The target is a type II toxin-antitoxin system Phd/YefM family antitoxin from Acidocella: MRKISKSQFKPRALELFREVEATGQPLIITDNGTPTLEIRPYAPPHTSPLDALRGSVLFFAPPEDTQG

The starting design is a 77-residue minibinder: SFALEAFRDLARYVREESPQPWEITFFFDENGEETLDIYLYRDENGRLMMEIERASDSEEISRFIRMVEREFLEVVN

Here is the predicted structure of the unmutated complex.
Amino acid sequence: MRKISKSQFKPRALELFREVEATGQPLIITDNGTPTLEIRPYAPPHTSPLDALRGSVLFFAPPEDTQG
Amino acid sequence: SFALEAFRDLARYVREESPQPWEITFFFDENGEETLDIYLYRDENGRLMMEIERASDSEEISRFIRMVEREFLEVVN
């Protein structure tokens, strides 16, 4: 598990996303040592977790026509 | 805020480069009991999709979700 501060993350965001994707290691971003968010590749199980999360908010928007 | 900027950066990455689904978890307390989980992926047509799962109905999390939805719309537009 890899932790970095938000100041370390900001200039390297794209590089870090590629690293997480390539390694599968979750990335935790901290603020003054306190975790604020975690990102990771989502490896669906045999049944998609997206299906298991029915009842969660699903938001889908086409690129050009999104009405609130 | 930094959390929304990180979300926007990841959403753009998923839309433009990543072939796989991602999960981003936001922590609202130090104990990790108040969280928001967001799943980002592209459908079979390459369109960016988002699913949101919250641990609670707190006003803080609800307000954050609305801001995330705005950021998502800007990414897909």
């Amino acid at each position: 598990m890899r932790k970095i501060s938000k100041s370390q993350f900001k200039p390297r965001a794209l590089e870090l996303f590629r690293e997480v994707e390539a390694t599968g290691q979750p990335l935790i971003i901290t603020d003054n040592g306190t975790p604020t968010l975690e990102i990771r590749p989502y490896a669906p199980p045999h049944t998609s977790p997206l299906d298991a999360l029915r009842g969660s908010v699903l938001f889908f928007a086409p690129p050009e026509d999104t009405q609130g | 805020s930094f959390a929304l900027e990180a979300f926007r950066d990841l959403a753009r990455y998923v839309r433009e480069e990543s072939p796989q689904p991602w999960e981003i978890t936001f922590f609202f307390d130090e104990n990790g009991e108040e969280t928001l989980d967001i799943y980002l992926y592209r459908d079979e047509n390459g369109r960016l999709m988002m699913e949101i799962e919250r641990a609670s109905d707190s006003e803080e999390i609800s307000r954050f979700i609305r801001m995330v939805e705005r950021e998502f719309l800007e990414v897909v537009n």

The site has two parts. The binder's first strand pairs with the target backbone from T36 to Y42, while its first helix covers target F9, L14 and F17 and meets the charged K10, R18 and E21. All structures and binding effects here are computed, not measured. Each round makes replacements in the template, the best binder so far.

## Round 1: positions 27 and 73

Is F27K/L73F predicted to weaken or strengthen association with the target? It does neither, and the template stays. Lysine gives up the ring's contacts with target P35, L37 and E38 but keeps the backbone hydrogen bond to T36, which may matter more. Binder position 73 makes no lasting contact either way.

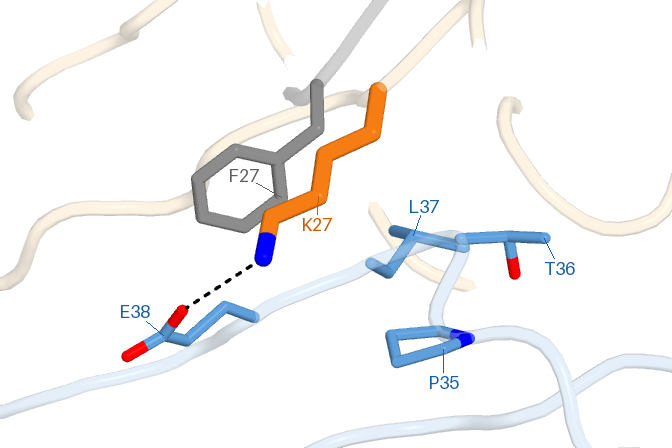
F27K beside target P35, T36, L37 and E38, with the old side chain gray, the new one orange and the target blue. Each close-up shows one of several predicted models, with close polar atoms joined by dashes; some don't hold up in repeat predictions, and the text doesn't count them.

## Round 2: positions 2 and 39

What is the expected affinity change for F2P/Y39F? None to speak of, so neither is kept. Binder F2 lies against target K6, F9, K10, I29 and L37, whereas proline reaches only K6, and the contacts do not explain why this is tolerated. Binder position 39 still meets target Y42 without its hydroxyl.

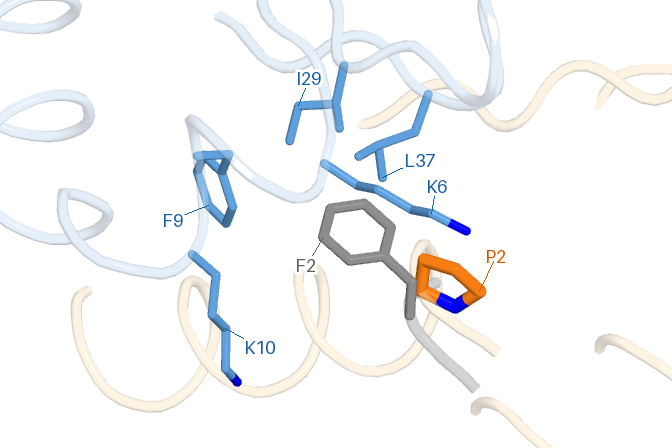
F2P with target K6, F9, K10, I29 and L37.

## Round 3: positions 27 and 51

Would F27T/E51Y be predicted to mature affinity? No, it stays flat, and the pair is dropped. Threonine, like lysine, keeps only the contacts with target T36, again suggesting that the ring is dispensable. Binder position 51 trades a faint touch on target V57 and L58 for one on P63.

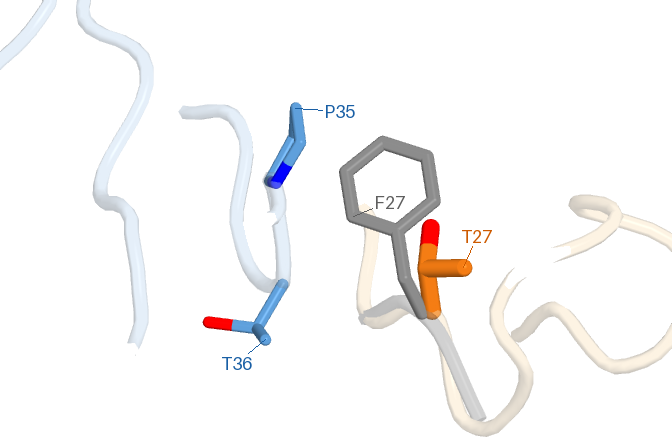
F27T near target P35 and T36, with the old binder laid onto the new pose.

## Round 4: positions 49 and 50

Does M49I/M50L weaken or strengthen the modelled association? It does neither, and both methionines stay. These third-strand positions only graze the target's V57 to F60 stretch before and after, so exchanging hydrophobic side chains probably has little to act on.

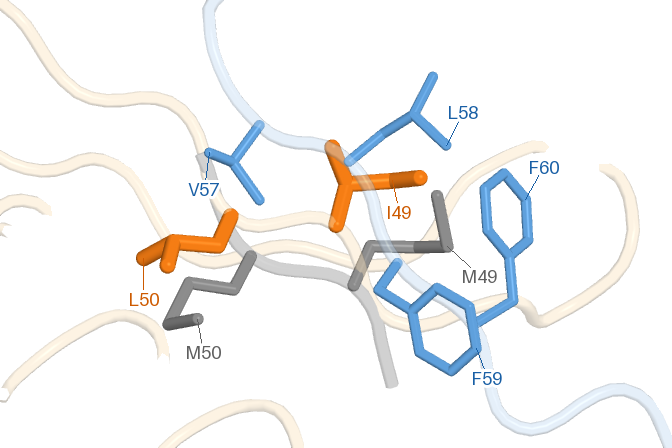
M49I/M50L beside target V57, L58, F59 and F60.

## Round 5: position 6

What affinity change is expected from A6M? Essentially none, so alanine remains. From the first helix, alanine touches target F9, and the longer methionine also reaches F17, L37 and I39. The contacts leave open why this extra hydrophobic packing earns nothing.

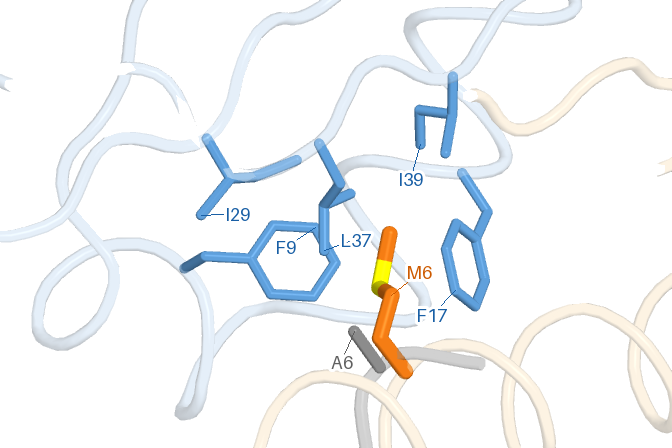
A6M among target F9, F17, I29, L37 and I39.

## Round 6: positions 51 and 72

Would E51R/F72I count as affinity-maturing in the predictions? No, computed affinity is level, and the template stands. Arginine settles against target L53 and S56, outside the main site, while binder position 72 stays out of steady contact. Target L37 gains binder A6 as a neighbor and loses F2, possibly an even trade.

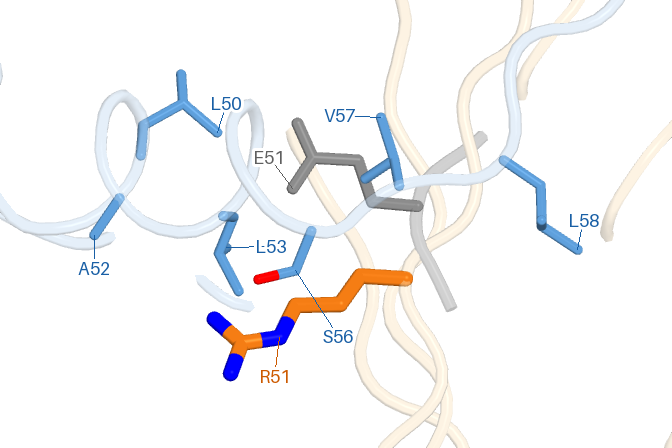
E51R near target L53, S56, V57 and L58.

## Round 7: position 22

Is W22H expected to loosen or tighten association? Neither, and it is not adopted. At the start of the binder's first strand, tryptophan spans target F17, V20, E21, I39, R40 and P41, while histidine touches only E21. The large ring apparently contributes less than its reach suggests.

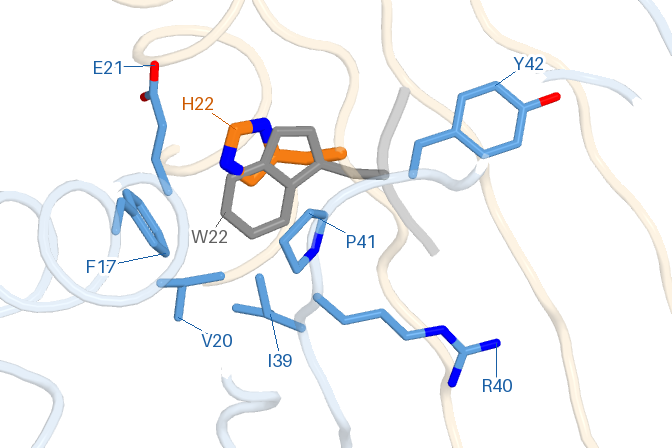
W22H with target F17, V20, E21 and I39 to Y42.

## Round 8: positions 22 and 53

What is the expected affinity change for W22L/E53L? An increase, and this variant becomes the template. Binder L22 retains only target E21, and the pose shifts. On the third strand, a glutamate that skimmed target S56 becomes a leucine resting on target Y42. Hydrophobic cover for that ring is a plausible cause, though this round cannot separate the two replacements.

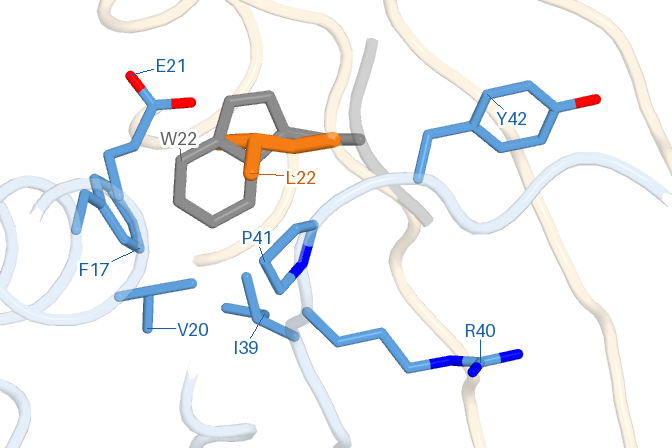
W22L with target F17, V20, E21 and I39 to Y42.

## Round 9: positions 23 and 27

Would E23A/F27W mature the computed affinity? No, it stays flat, and neither is carried forward. Alanine loses the salt bridge to target R40 but keeps the backbone bond and adds contact with Y42. Tryptophan holds target P35 and T36 while releasing L37 and E38. Gains and losses may cancel.

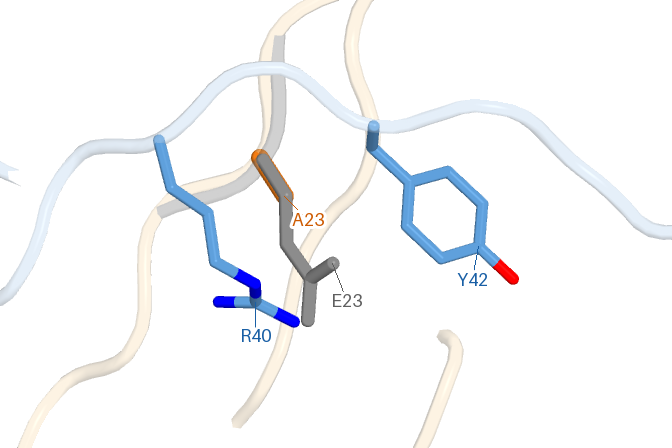
E23A beside target R40 and Y42, with the old binder laid onto the new pose.

## Round 10: positions 2 and 13

Does F2I/Y13V weaken or strengthen predicted association? It weakens it greatly and is rejected. In the template, binder F2 covers the target patch around F9, while Y13 lies on target L14, F17 and R18 and hydrogen-bonds to E21. The variant cannot be placed reliably, so its contacts are unknown. Smaller, beta-branched residues may cover these patches poorly and suit the helix less, but neither replacement can be blamed alone.

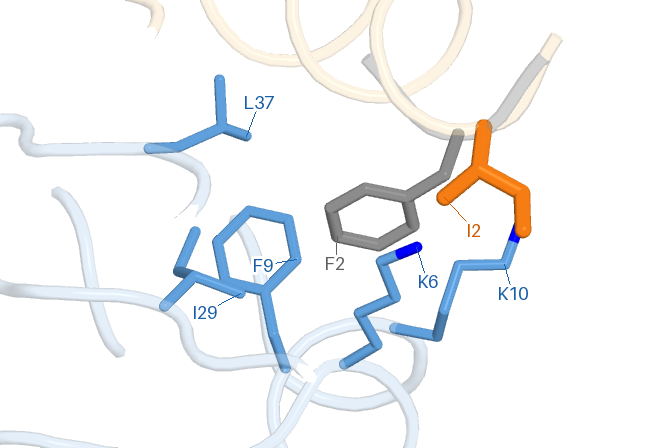
F2I with target K6, F9, K10, I29 and L37, the variant laid onto the earlier design's pose.

## Round 11: positions 20 and 23

How is affinity expected to change with Q20G/E23V? It increases, and both join the template. Valine, well suited to strands, gives up the salt bridge to target R40 but keeps its backbone bond and packing there and adds Y42. Binder loop position 20 only brushes target E21 either way. Nonpolar contact with Y42, a freer loop, or both could be responsible.

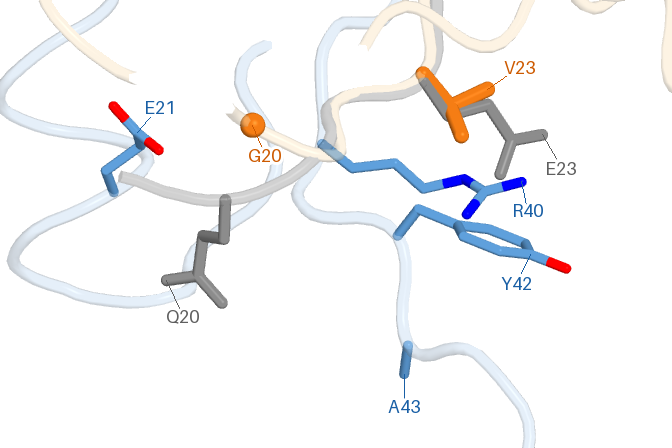
Q20G/E23V with target E21, R40, Y42 and A43.

## Round 12: positions 25 and 27

Would T25Y/F27Y be predicted to mature affinity? No, it erodes predicted affinity and is discarded. Both keep their backbone bonds, and binder Y25 and Y27 add hydrogen bonds to target R40 and E38, respectively. However, the pose moves, and packing is lost between binder V23 and target R40 and between binder L53 and target Y42. The added bulk may displace more useful contacts.

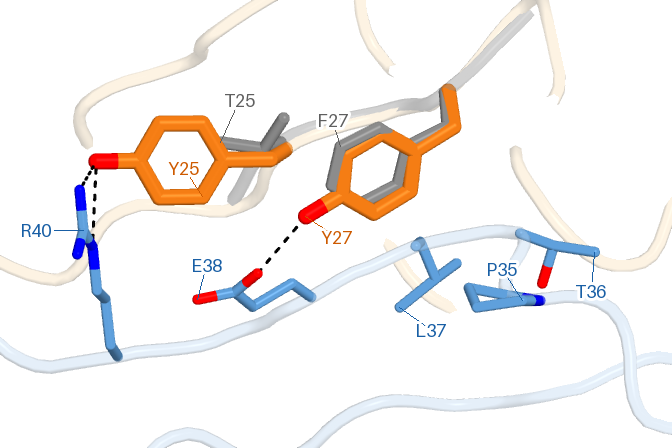
T25Y/F27Y along target P35 to E38 and R40, with the old binder laid onto the new pose.

## Round 13: position 39

Does Y39L weaken or strengthen the modelled association? It strengthens it, and leucine enters the template. This second-strand position touches target Y42 before and after, so no new partner explains the gain. Perhaps the compact leucine fits that ring better alongside binder V23 and L53.

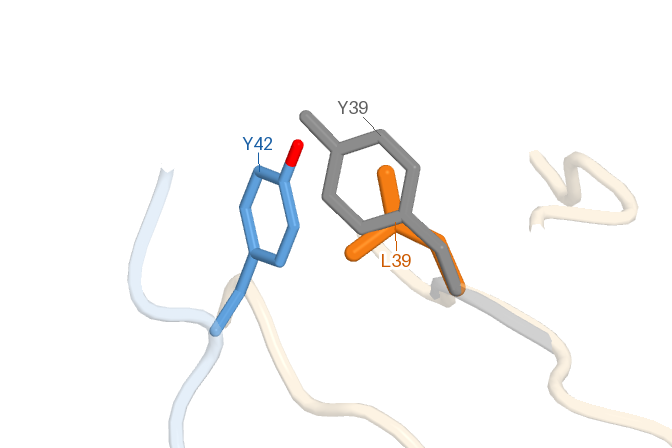
Y39L beside target Y42.

## Round 14: position 13

What is the expected affinity change for Y13F? None of note, so tyrosine stays. Phenylalanine loses the hydrogen bond to target E21 but still lies against L14, F17, R18 and E21. The hydroxyl therefore appears optional.

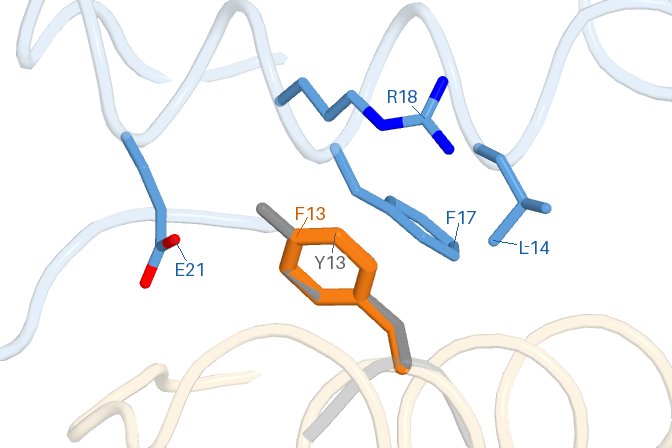
Y13F with target L14, F17, R18 and E21.

## Round 15: positions 21 and 23

Would P21G/V23E be affinity-maturing in the predictions? No, computed affinity falls, and the template holds. Both positions keep their backbone bonds but stop packing against target Y42, and the pose shifts. The restored salt bridge to target R40 does not make up the difference. Uncovering Y42 is a likely cause, and losing proline's rigidity may add to it.

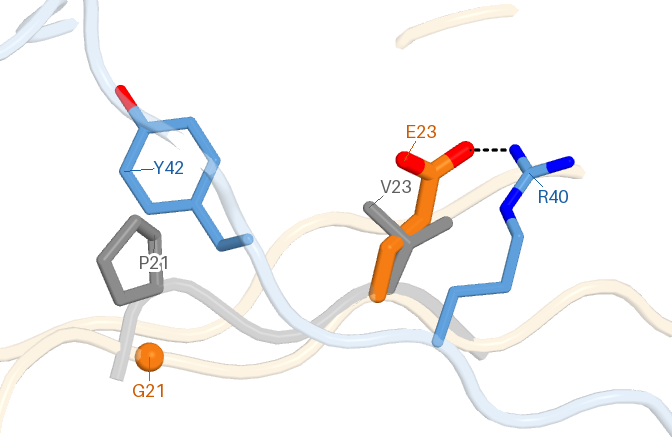
P21G/V23E near target R40 and Y42, with the old binder laid onto the new pose.

## Round 16: positions 17 and 27

Is E17K/F27A predicted to weaken or strengthen association? It does neither, and the pair is set aside. Lysine ends the first helix's salt bridge to target R18, which may be worth little in water. Even alanine preserves the backbone bond to target T36, supporting the view that position 27 serves mainly through strand pairing.

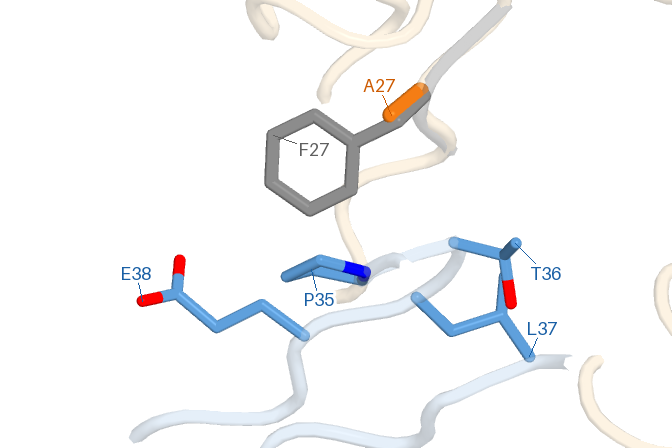
F27A beside target P35, T36, L37 and E38.

## Round 17: positions 13 and 53

What affinity change is expected from Y13F/L53D? A decrease, so neither is kept. Phenylalanine again keeps its packing, but aspartate leaves target Y42 and the pose shifts. Because Y13F alone is neutral on this template, L53D is the likely cause: a short, charged side chain is poor cover for an aromatic ring.

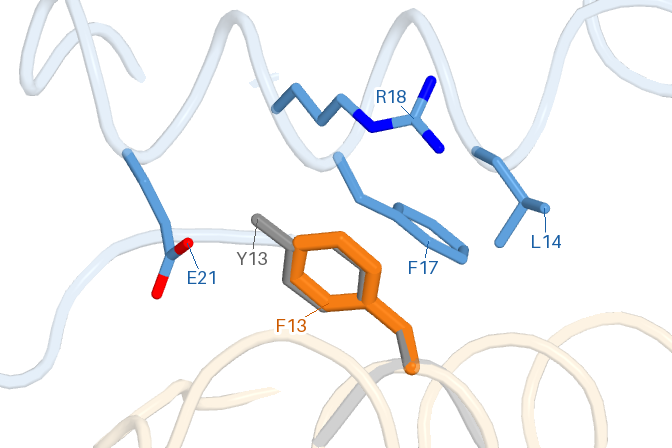
Y13F with target L14, F17, R18 and E21, the old binder laid onto the new pose.

## Round 18: position 25

Would T25K mature the predicted affinity? No, it stays flat, and threonine remains. The backbone bond to target E38 survives. Lysine brings a positive charge near target R40, but binder D37 gains a salt bridge to that arginine, perhaps offsetting the repulsion.

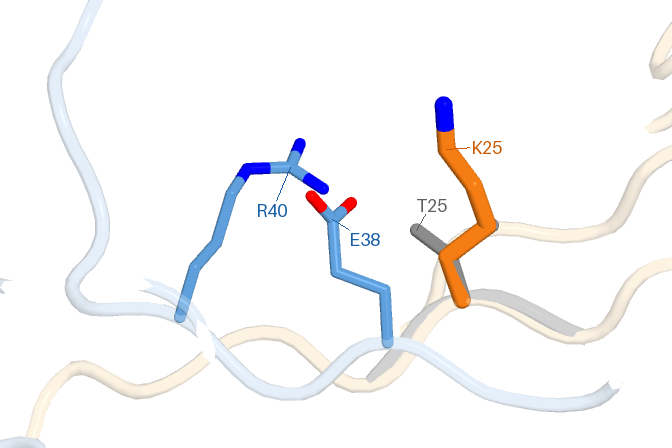
T25K beside target E38 and R40, with the old binder laid onto the new pose.

## The resulting design

The best design carries Q20G/W22L/E23V/Y39L/E53L and is predicted to bind far better than the start, with a confidently modelled interface: SFALEAFRDLARYVREESPGPLVITFFFDENGEETLDILLYRDENGRLMMEILRASDSEEISRFIRMVEREFLEVVN

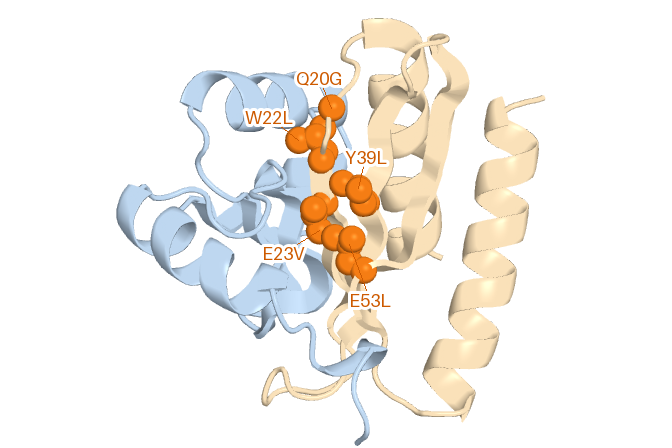
The whole final complex, with the target pale blue, the binder pale orange and side chains that differ from the start as orange spheres.

## What this target wants

The predictions favor nonpolar side chains around target Y42, supplied by binder P21, V23, L39 and L53. Every improving round changes a residue that ends up against this ring, although only Y39L is tested alone.

They also favor keeping the backbone bonds from binder positions 21, 23, 25 and 27 to target Y42, R40, E38 and T36. Along that strand, binder positions 22 and 27 need no large aromatic group. On the helix, binder F2, L10 and Y13 cover the target's hydrophobic face, with phenylalanine serving equally at 13 and proline tolerated at 2 alongside Y39F.

The changes to avoid, each seen within a pair, are acidic residues at binder positions 23 or 53, glycine at 21, tyrosines at both 25 and 27, and above all smaller beta-branched residues at 2 and 13 together.